The target was acylphosphatase, with this sequence: MAAGAPCGYFHEMLLHLRIYGRVQGVGFRHYLTRAARQLGLYGWVRNRSDGSVEAVACGSEEAVQQLLAWSQRGPSAAFVERVESQPWEGETPKADFVQRSTI

The starting antibody Fv, numbered sequentially along each chain, was: VH: EVQLVQSGAEVKKPGASVKVSCKASGYTFTSYAMHWVRQAPGQGLEWIGGIDPKYGTTKYRQKFQGRVTMTADTSTSTVYMELSSLRSEDTAVYYCARLAEYDDPDNPIPQLAVWGQGTLVTVSS VL: DVQVTQSPSSLSASVGDRVTITCRSSQSLEDVDVFFSFSWYLHKPGKAPQLLIYEISNRFSGVPDRFSGSGSGTDFTLTISSLQPEDFATYYCMQDSYTQYTFGQGTKVEIK

Predicted structure:
Amino acid sequence: MAAGAPCGYFHEMLLHLRIYGRVQGVGFRHYLTRAARQLGLYGWVRNRSDGSVEAVACGSEEAVQQLLAWSQRGPSAAFVERVESQPWEGETPKADFVQRSTI
Amino acid sequence: EVQLVQSGAEVKKPGASVKVSCKASGYTFTSYAMHWVRQAPGQGLEWIGGIDPKYGTTKYRQKFQGRVTMTADTSTSTVYMELSSLRSEDTAVYYCARLAEYDDPDNPIPQLAVWGQGTLVTVSS
Amino acid sequence: DVQVTQSPSSLSASVGDRVTITCRSSQSLEDVDVFFSFSWYLHKPGKAPQLLIYEISNRFSGVPDRFSGSGSGTDFTLTISSLQPEDFATYYCMQDSYTQYTFGQGTKVEIK
């Protein structure tokens, strides 16, 4: 129930997303960051050189699931083809939700 | 500079179809989606839908679903909007519109800032 | 479906007047399940719409600083601080929701 609980506490979900489609140049990172912050999630989002958007989100299961649902639609300007998700096993996000550089 | 040039005015009878073109220049055509907005006489603006010309993926406002088809021809940098089963209420000026050029340092928010000149479609009984 | 109600539908004003136009959304900006943005357009007969304000309060490139936007919750406002002769036009707000763009009904600003 506590949306936005810091990552690393009990009952948290840590999810890796890869978002494909017309998803760059459409404000995806901006709006995803706003949505994640409103949901109290920690993590990050970035563009990938293959044209996809990549994100990691951590927080309550409910909040992470809402971000995943949002990512299936994307902002109005986006045309999302598919979203791949899996547990994240890399570095745990510490605070806030931020944008990272394109790789 | 970016330009969107639309086909000329059309007069159609109820029940017919109309296909409006929007030729893009001054940018990489497949890098931006194209949207369509109309304005009926004495009415406000109404979004119809959009197309991603790279993949051909479309989004349509629910009220137009089943009557509108958007396509893109990358060889001519042209988007088409076809509206079928025309009614007098479909009389309007139809605009194509594209998002503003993207400036990555700000991660700029997309907005419909580049518009074609409009195409008057008249549906007369 | 998202509903956006714009007021007034028309107004008469003189050059130099301060003009305020409002839009009300059926959805609140503060709802965690609802995410959207607001923009404002100017439209003159025979011309394409022109973007003035995006993301509630940001002026688009080349838009004079007499135009400003604000809002929160369900209420959003365009203000013209000192009306100029070229500002007589119809103004539209537009809500960018997750699934579609929705325009307000428009406000015609006429010379008194």

None of these binders was made or assayed, so every structure and binding effect is a prediction.

## Heavy A33I + heavy Y102L + light F35N

This variant's predicted grip on the target was far looser than the starting design's. Heavy Ala33 had rested against target Phe79, light Phe35 had covered target Tyr31 and Arg34, and heavy Tyr102 had grazed target Gly25. The variant could not be placed reliably. Isoleucine may have crowded Phe79, and asparagine offered little nonpolar surface, but no single mutation could be blamed.

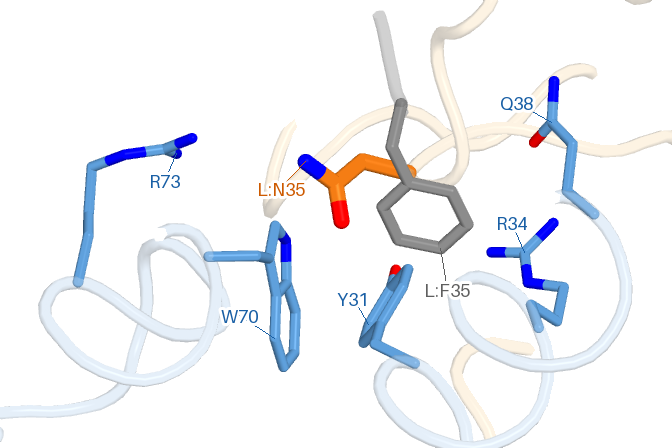
Light F35N is shown with the old side chain gray, the new one orange, and target residues including Tyr31 and Arg34 blue. The close-ups each come from a single predicted structure, whose polar contacts are dashed; a bond that most other predictions lack is treated as absent in the text.

## Light S97R

With light S97R, predicted binding worsened. The serine, in CDR-L3, had hydrogen-bonded to target Ser76 through its backbone. Arginine could in principle keep such a bond, so I suspected its bulk or charge, though there was no dependable pose to check.

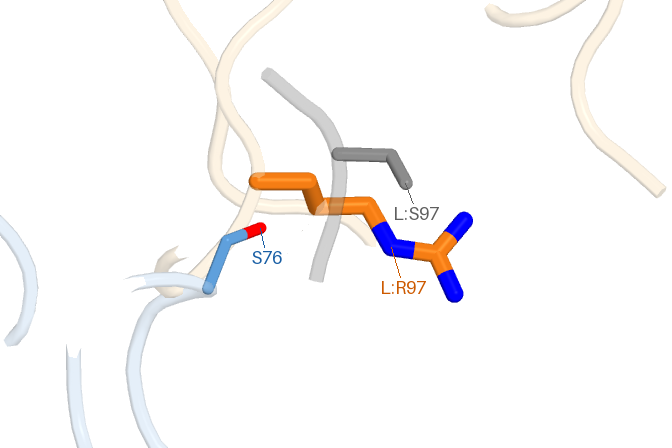
Light S97R is shown by target Ser76, with the variant laid onto the earlier pose.

## Heavy K59I + light V32H + light F35Y

This variant was computed to bind less strongly than the running best. Heavy Lys59 had hydrogen-bonded to the backbone of target Ser76 and Ala78 while lying against Phe79, and an isoleucine side chain cannot donate such bonds. In CDR-L1, light Val32 had skimmed target Gln38, and light Phe35 had met target Tyr31 and Arg34. The new arrangement was too uncertain to interpret.

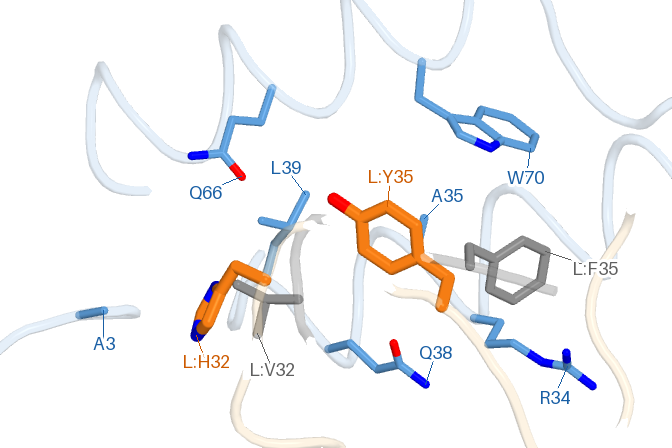
Light F35Y and V32H are shown with target residues including Arg34, Gln38 and Trp70.

## Heavy K59L + heavy Y102T

In predicted binding, heavy K59L + Y102T underperformed the running best. Leucine removed the amine that had reached the target backbone, and threonine removed the ring near target Gly25. No trustworthy pose emerged. Losing the lysine was a plausible cause, but again it had not changed alone.

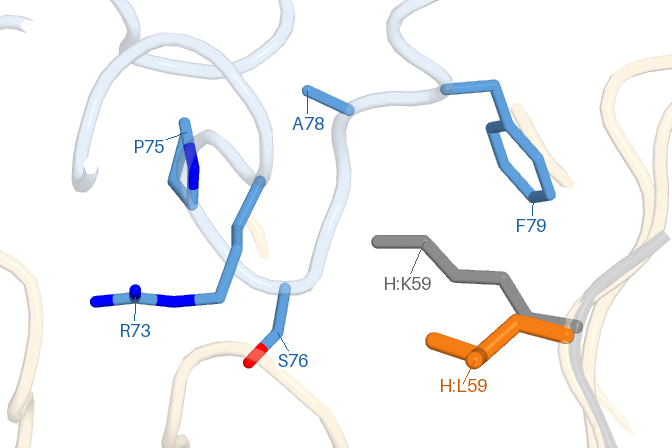
Heavy K59L, laid onto the earlier pose, is shown with target residues including Ser76, Ala78 and Phe79.

## Light T99S

Modelled binding after light T99S was better than that of the running best, and the mutation was carried forward. The CDR-L3 threonine had brushed target Arg73 and Ser76; serine also brushed Gly74 and Pro75. Nearby, light Asp96 gained a hydrogen bond to the backbone of target Ser76. Dropping a methyl group probably let the two loops settle together.

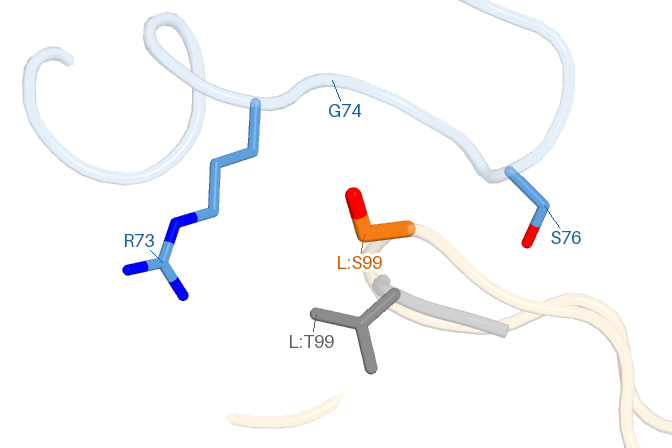
Light T99S is shown with target Arg73, Gly74 and Ser76.

## Heavy K59D + light D31T + light F35I

This variant's expected grip was looser than that of the running best. Heavy Asp59 kept none of the lysine's contacts, understandably for a carboxylate facing backbone carbonyls. Light Thr31 just reached target Gln38, and light Ile35 lay against target Arg34 and Ala35, whereas phenylalanine had by then covered Ala35 and Trp70.

The binder also shifted. Its gains included a salt bridge from heavy Asp104 to target Arg29, but CDR-H1 lost its backbone bonds to target Arg22 and its packing against Phe79, apparently a poor exchange.

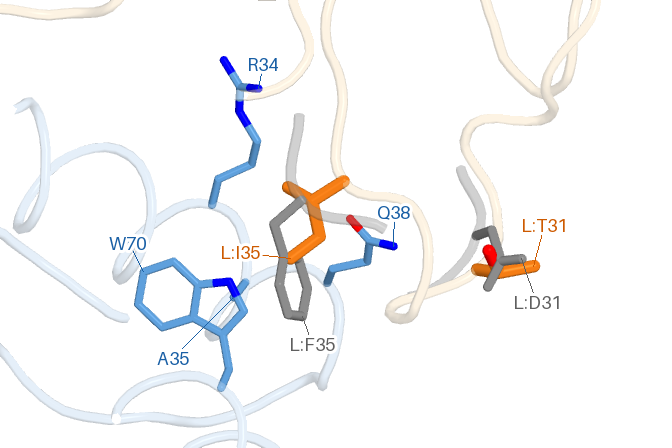
Light F35I and D31T are shown with target Arg34, Ala35, Gln38 and Trp70.

## Light Y101F

Light Y101F made computed binding worse. The CDR-L3 tyrosine had sat against target Ser76, and the variant gave no reliable pose. Only the hydroxyl was removed, so it seemed to matter, although the packing contact did not explain why.

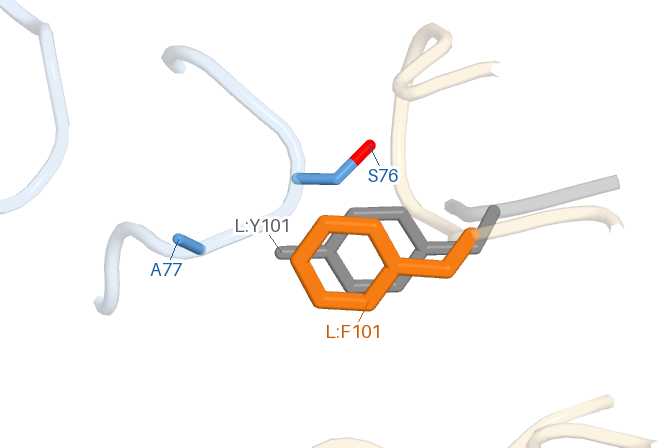
Light Y101F is shown with target Ser76 and Ala77.

## Heavy N107Y + light Y98R

This variant was predicted to bind far more strongly than the running best, and both mutations were kept. Heavy Asn107, in CDR-H3, had been grazing target His30. Light Tyr98, in CDR-L3, had leaned on target Trp70 and Arg73, hydrogen-bonding to the latter. Neither replacement touched the target consistently, so the contacts did not explain the gain, and neither mutation could take the credit alone.

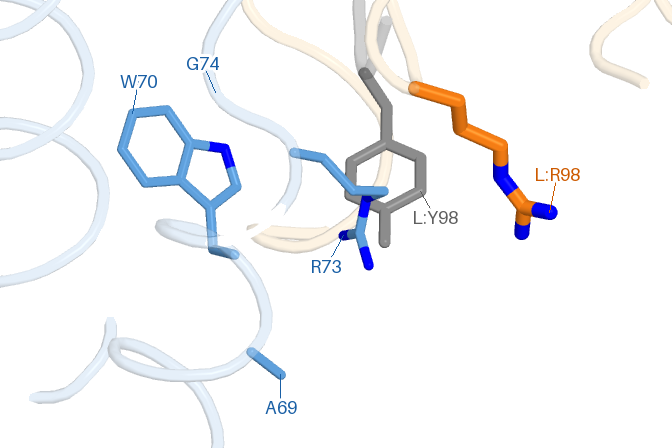
Light Y98R is shown with target Ala69, Trp70, Arg73 and Gly74.

## Heavy T57I + light R98Y

This pair fell short of the running best in modelled binding. In CDR-H2, heavy Ile57 kept threonine's contact with target Phe79 and added Glu81, while light Tyr98 returned to target Arg73. Heavy Tyr55 and Tyr107 picked up target Gly21 and His30, respectively, but light Glu55 lost its hydrogen bond to that histidine. Extra packing evidently did not guarantee a better fit.

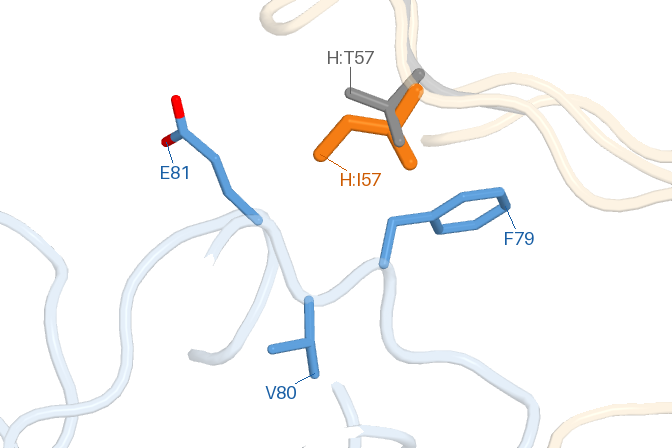
Heavy T57I is shown with target Phe79, Val80 and Glu81.

## Heavy T57I

After heavy T57I alone, predicted binding was worse than that of the running best. Isoleucine again met target Phe79 and Glu81, and heavy Tyr55 again reached target Gly21. I inferred that hydrocarbon suited the Glu81 carboxylate less well than threonine's hydroxyl did. The preceding loss therefore need not have come from light R98Y.

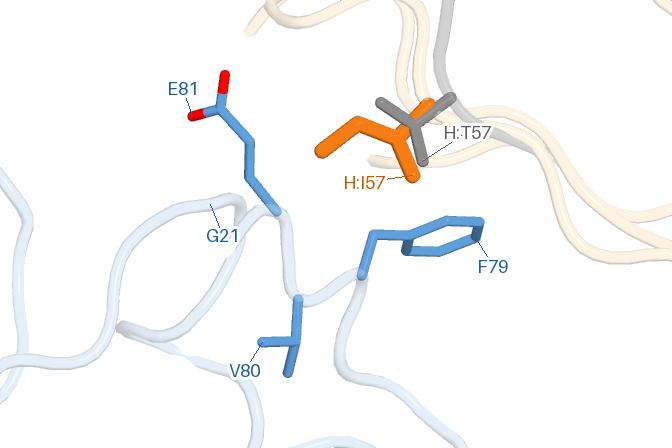
Heavy T57I is shown with target Gly21, Phe79, Val80 and Glu81.

## Light F38L + light R98Y + light Q100E

This variant's computed hold on the target was weaker than the running best's. Light position 38 made no lasting contact with either side chain. Light Tyr98 regained target Arg73, and light Glu100 turned a glancing contact with target Ser76 into a backbone hydrogen bond. Despite added packing against target His30 and Gln38, light Glu55 again lost its bond to His30. The cause could not be isolated.

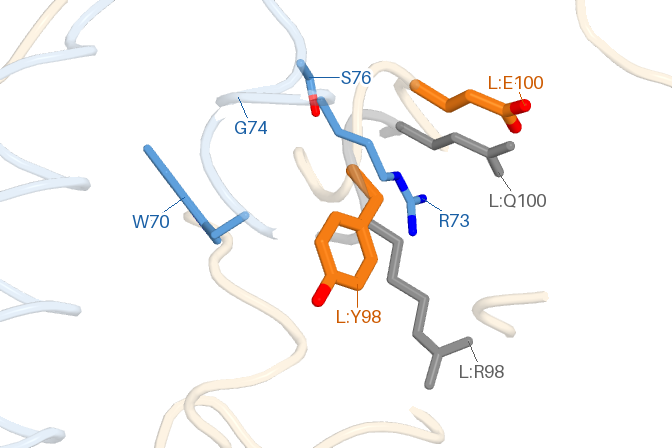
Light R98Y and Q100E are shown with target Trp70, Arg73, Gly74 and Ser76.

## Light E55F

With light E55F, predicted binding held about level, and the running best kept its glutamate. That CDR-L2 residue had hydrogen-bonded to target His30 and Tyr31 and formed a salt bridge with Arg34. Phenylalanine retained only the packing against the two rings, while light Asp96 gained a hydrogen bond and packing with target Tyr31. These contacts may have offset the lost polar ones.

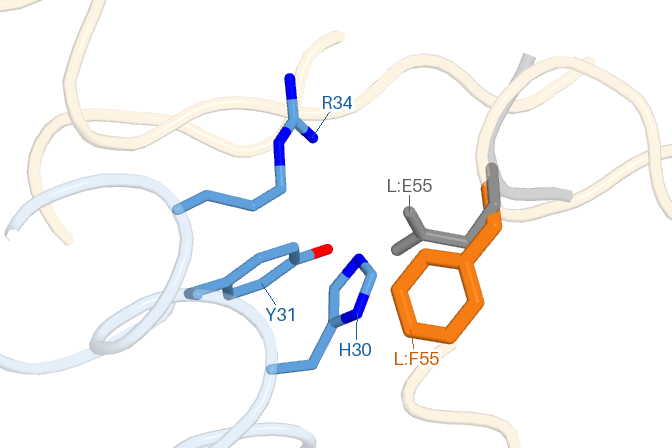
Light E55F is shown with target His30, Tyr31 and Arg34.

## Heavy P110T + light F36N + light R98Y

This variant was modelled to bind more strongly than the running best and replaced it. Heavy Pro110 had lain on target Val26 and Gly27; threonine met Val26 and Ala77, spanning two target loops. Light Asn36 only skimmed target Arg34, giving up a backbone hydrogen bond, and this time light Tyr98 made no persistent contact.

Light Glu55 lost its bond to target His30, but light Asp33 gained one to target Trp70, and light Ser99 bonded to the backbone of target Gly74 and Pro75. These new bonds plausibly drove the gain, which belonged to the three mutations together.

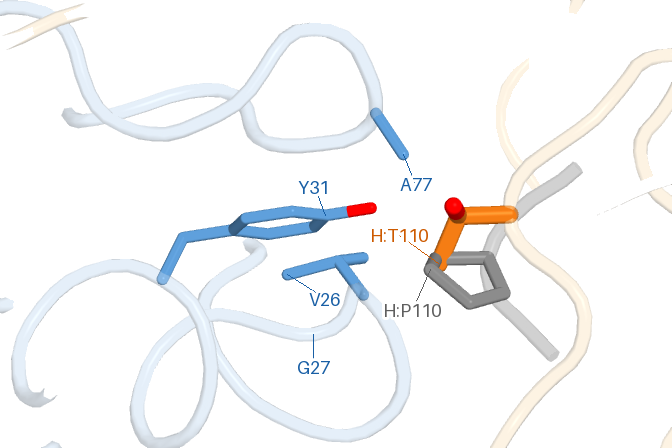
Heavy P110T is shown with target Val26, Gly27, Tyr31 and Ala77.

## Heavy G50M + heavy Y107R

Heavy G50M + Y107R greatly underperformed the running best in predicted binding. Heavy Gly50 had scarcely reached target Phe79, whereas methionine pressed against it and Ala77. Heavy Arg107 lost tyrosine's contact with target His30. The pose moved, making new contacts along the target helix at His30, Tyr31 and Arg34, but heavy Ala33 and His35 left target Phe79 and heavy Tyr55 left target Glu81. Methionine may have filled space that Phe79 needed, though the arginine could also have contributed.

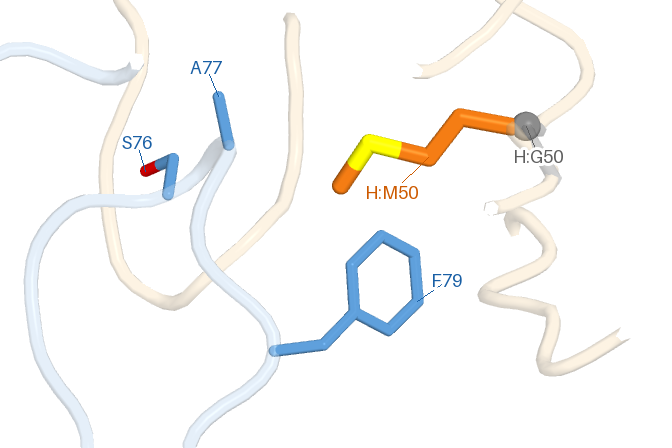
Heavy G50M is shown with target Ser76, Ala77 and Phe79, with the old binder laid onto the new pose.

## Heavy Y102D

Expected binding after heavy Y102D was worse than that of the running best. The CDR-H3 tyrosine had been lying against target Gly25, which aspartate hardly reached. Farther away, light Val32 left target Leu39, and light Ser99 lost its bonds to target Gly74 and Pro75. Glycine leaves the backbone exposed, a surface probably better covered by a flat ring than by a short carboxylate.

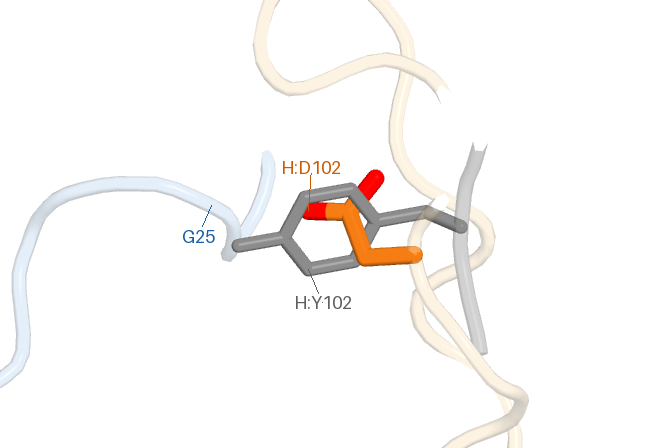
Heavy Y102D is shown with target Gly25.

## What the predictions favored

The overall best carried heavy N107Y + P110T and light F36N + T99S, with light position 98 back at tyrosine. It was predicted to bind far better than the starting design, with a confidently modelled interface.

Its sequence was: VH: EVQLVQSGAEVKKPGASVKVSCKASGYTFTSYAMHWVRQAPGQGLEWIGGIDPKYGTTKYRQKFQGRVTMTADTSTSTVYMELSSLRSEDTAVYYCARLAEYDDPDYPITQLAVWGQGTLVTVSS VL: DVQVTQSPSSLSASVGDRVTITCRSSQSLEDVDVFNSFSWYLHKPGKAPQLLIYEISNRFSGVPDRFSGSGSGTDFTLTISSLQPEDFATYYCMQDSYSQYTFGQGTKVEIK

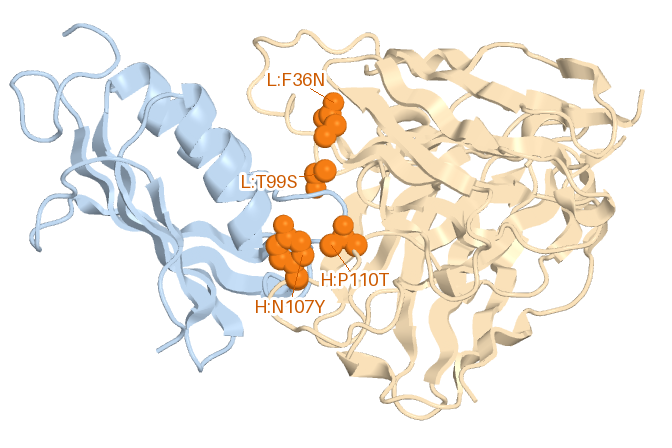
The final complex is shown with the target pale blue, the binder pale orange, and side chains that differ from the start as orange spheres.

The predictions favored a binder built around the target stretch from Arg73 to Glu81. Target Phe79 sat among heavy Ala33, His35, Asp52, Thr57 and Lys59, apparently helped by small residues at heavy 33 and 50. The preceding target loop suited hydrogen-bond donors to its backbone, supplied by heavy Lys59 and a compact light Ser99. Single mutations supported threonine at heavy 57 and tyrosine at light 101 and heavy 102.

Around that center, the favored design placed heavy Thr110 against target Val26 and Ala77, and heavy Tyr107 against target His30. Acidic residues met the target's arginines: heavy Asp52 with Arg22, heavy Asp106 with Arg29, light Asp33 with Arg73, and light Glu55 with Arg34, although phenylalanine served about as well at light 55.

The predictions argued against arginine at light 97, isoleucine at heavy 57, phenylalanine at light 101 and aspartate at heavy 102. Less directly, since the evidence came from combined mutations, they also disfavored bulk at heavy 33 or 50 and the replacement of heavy Lys59 or light Phe35.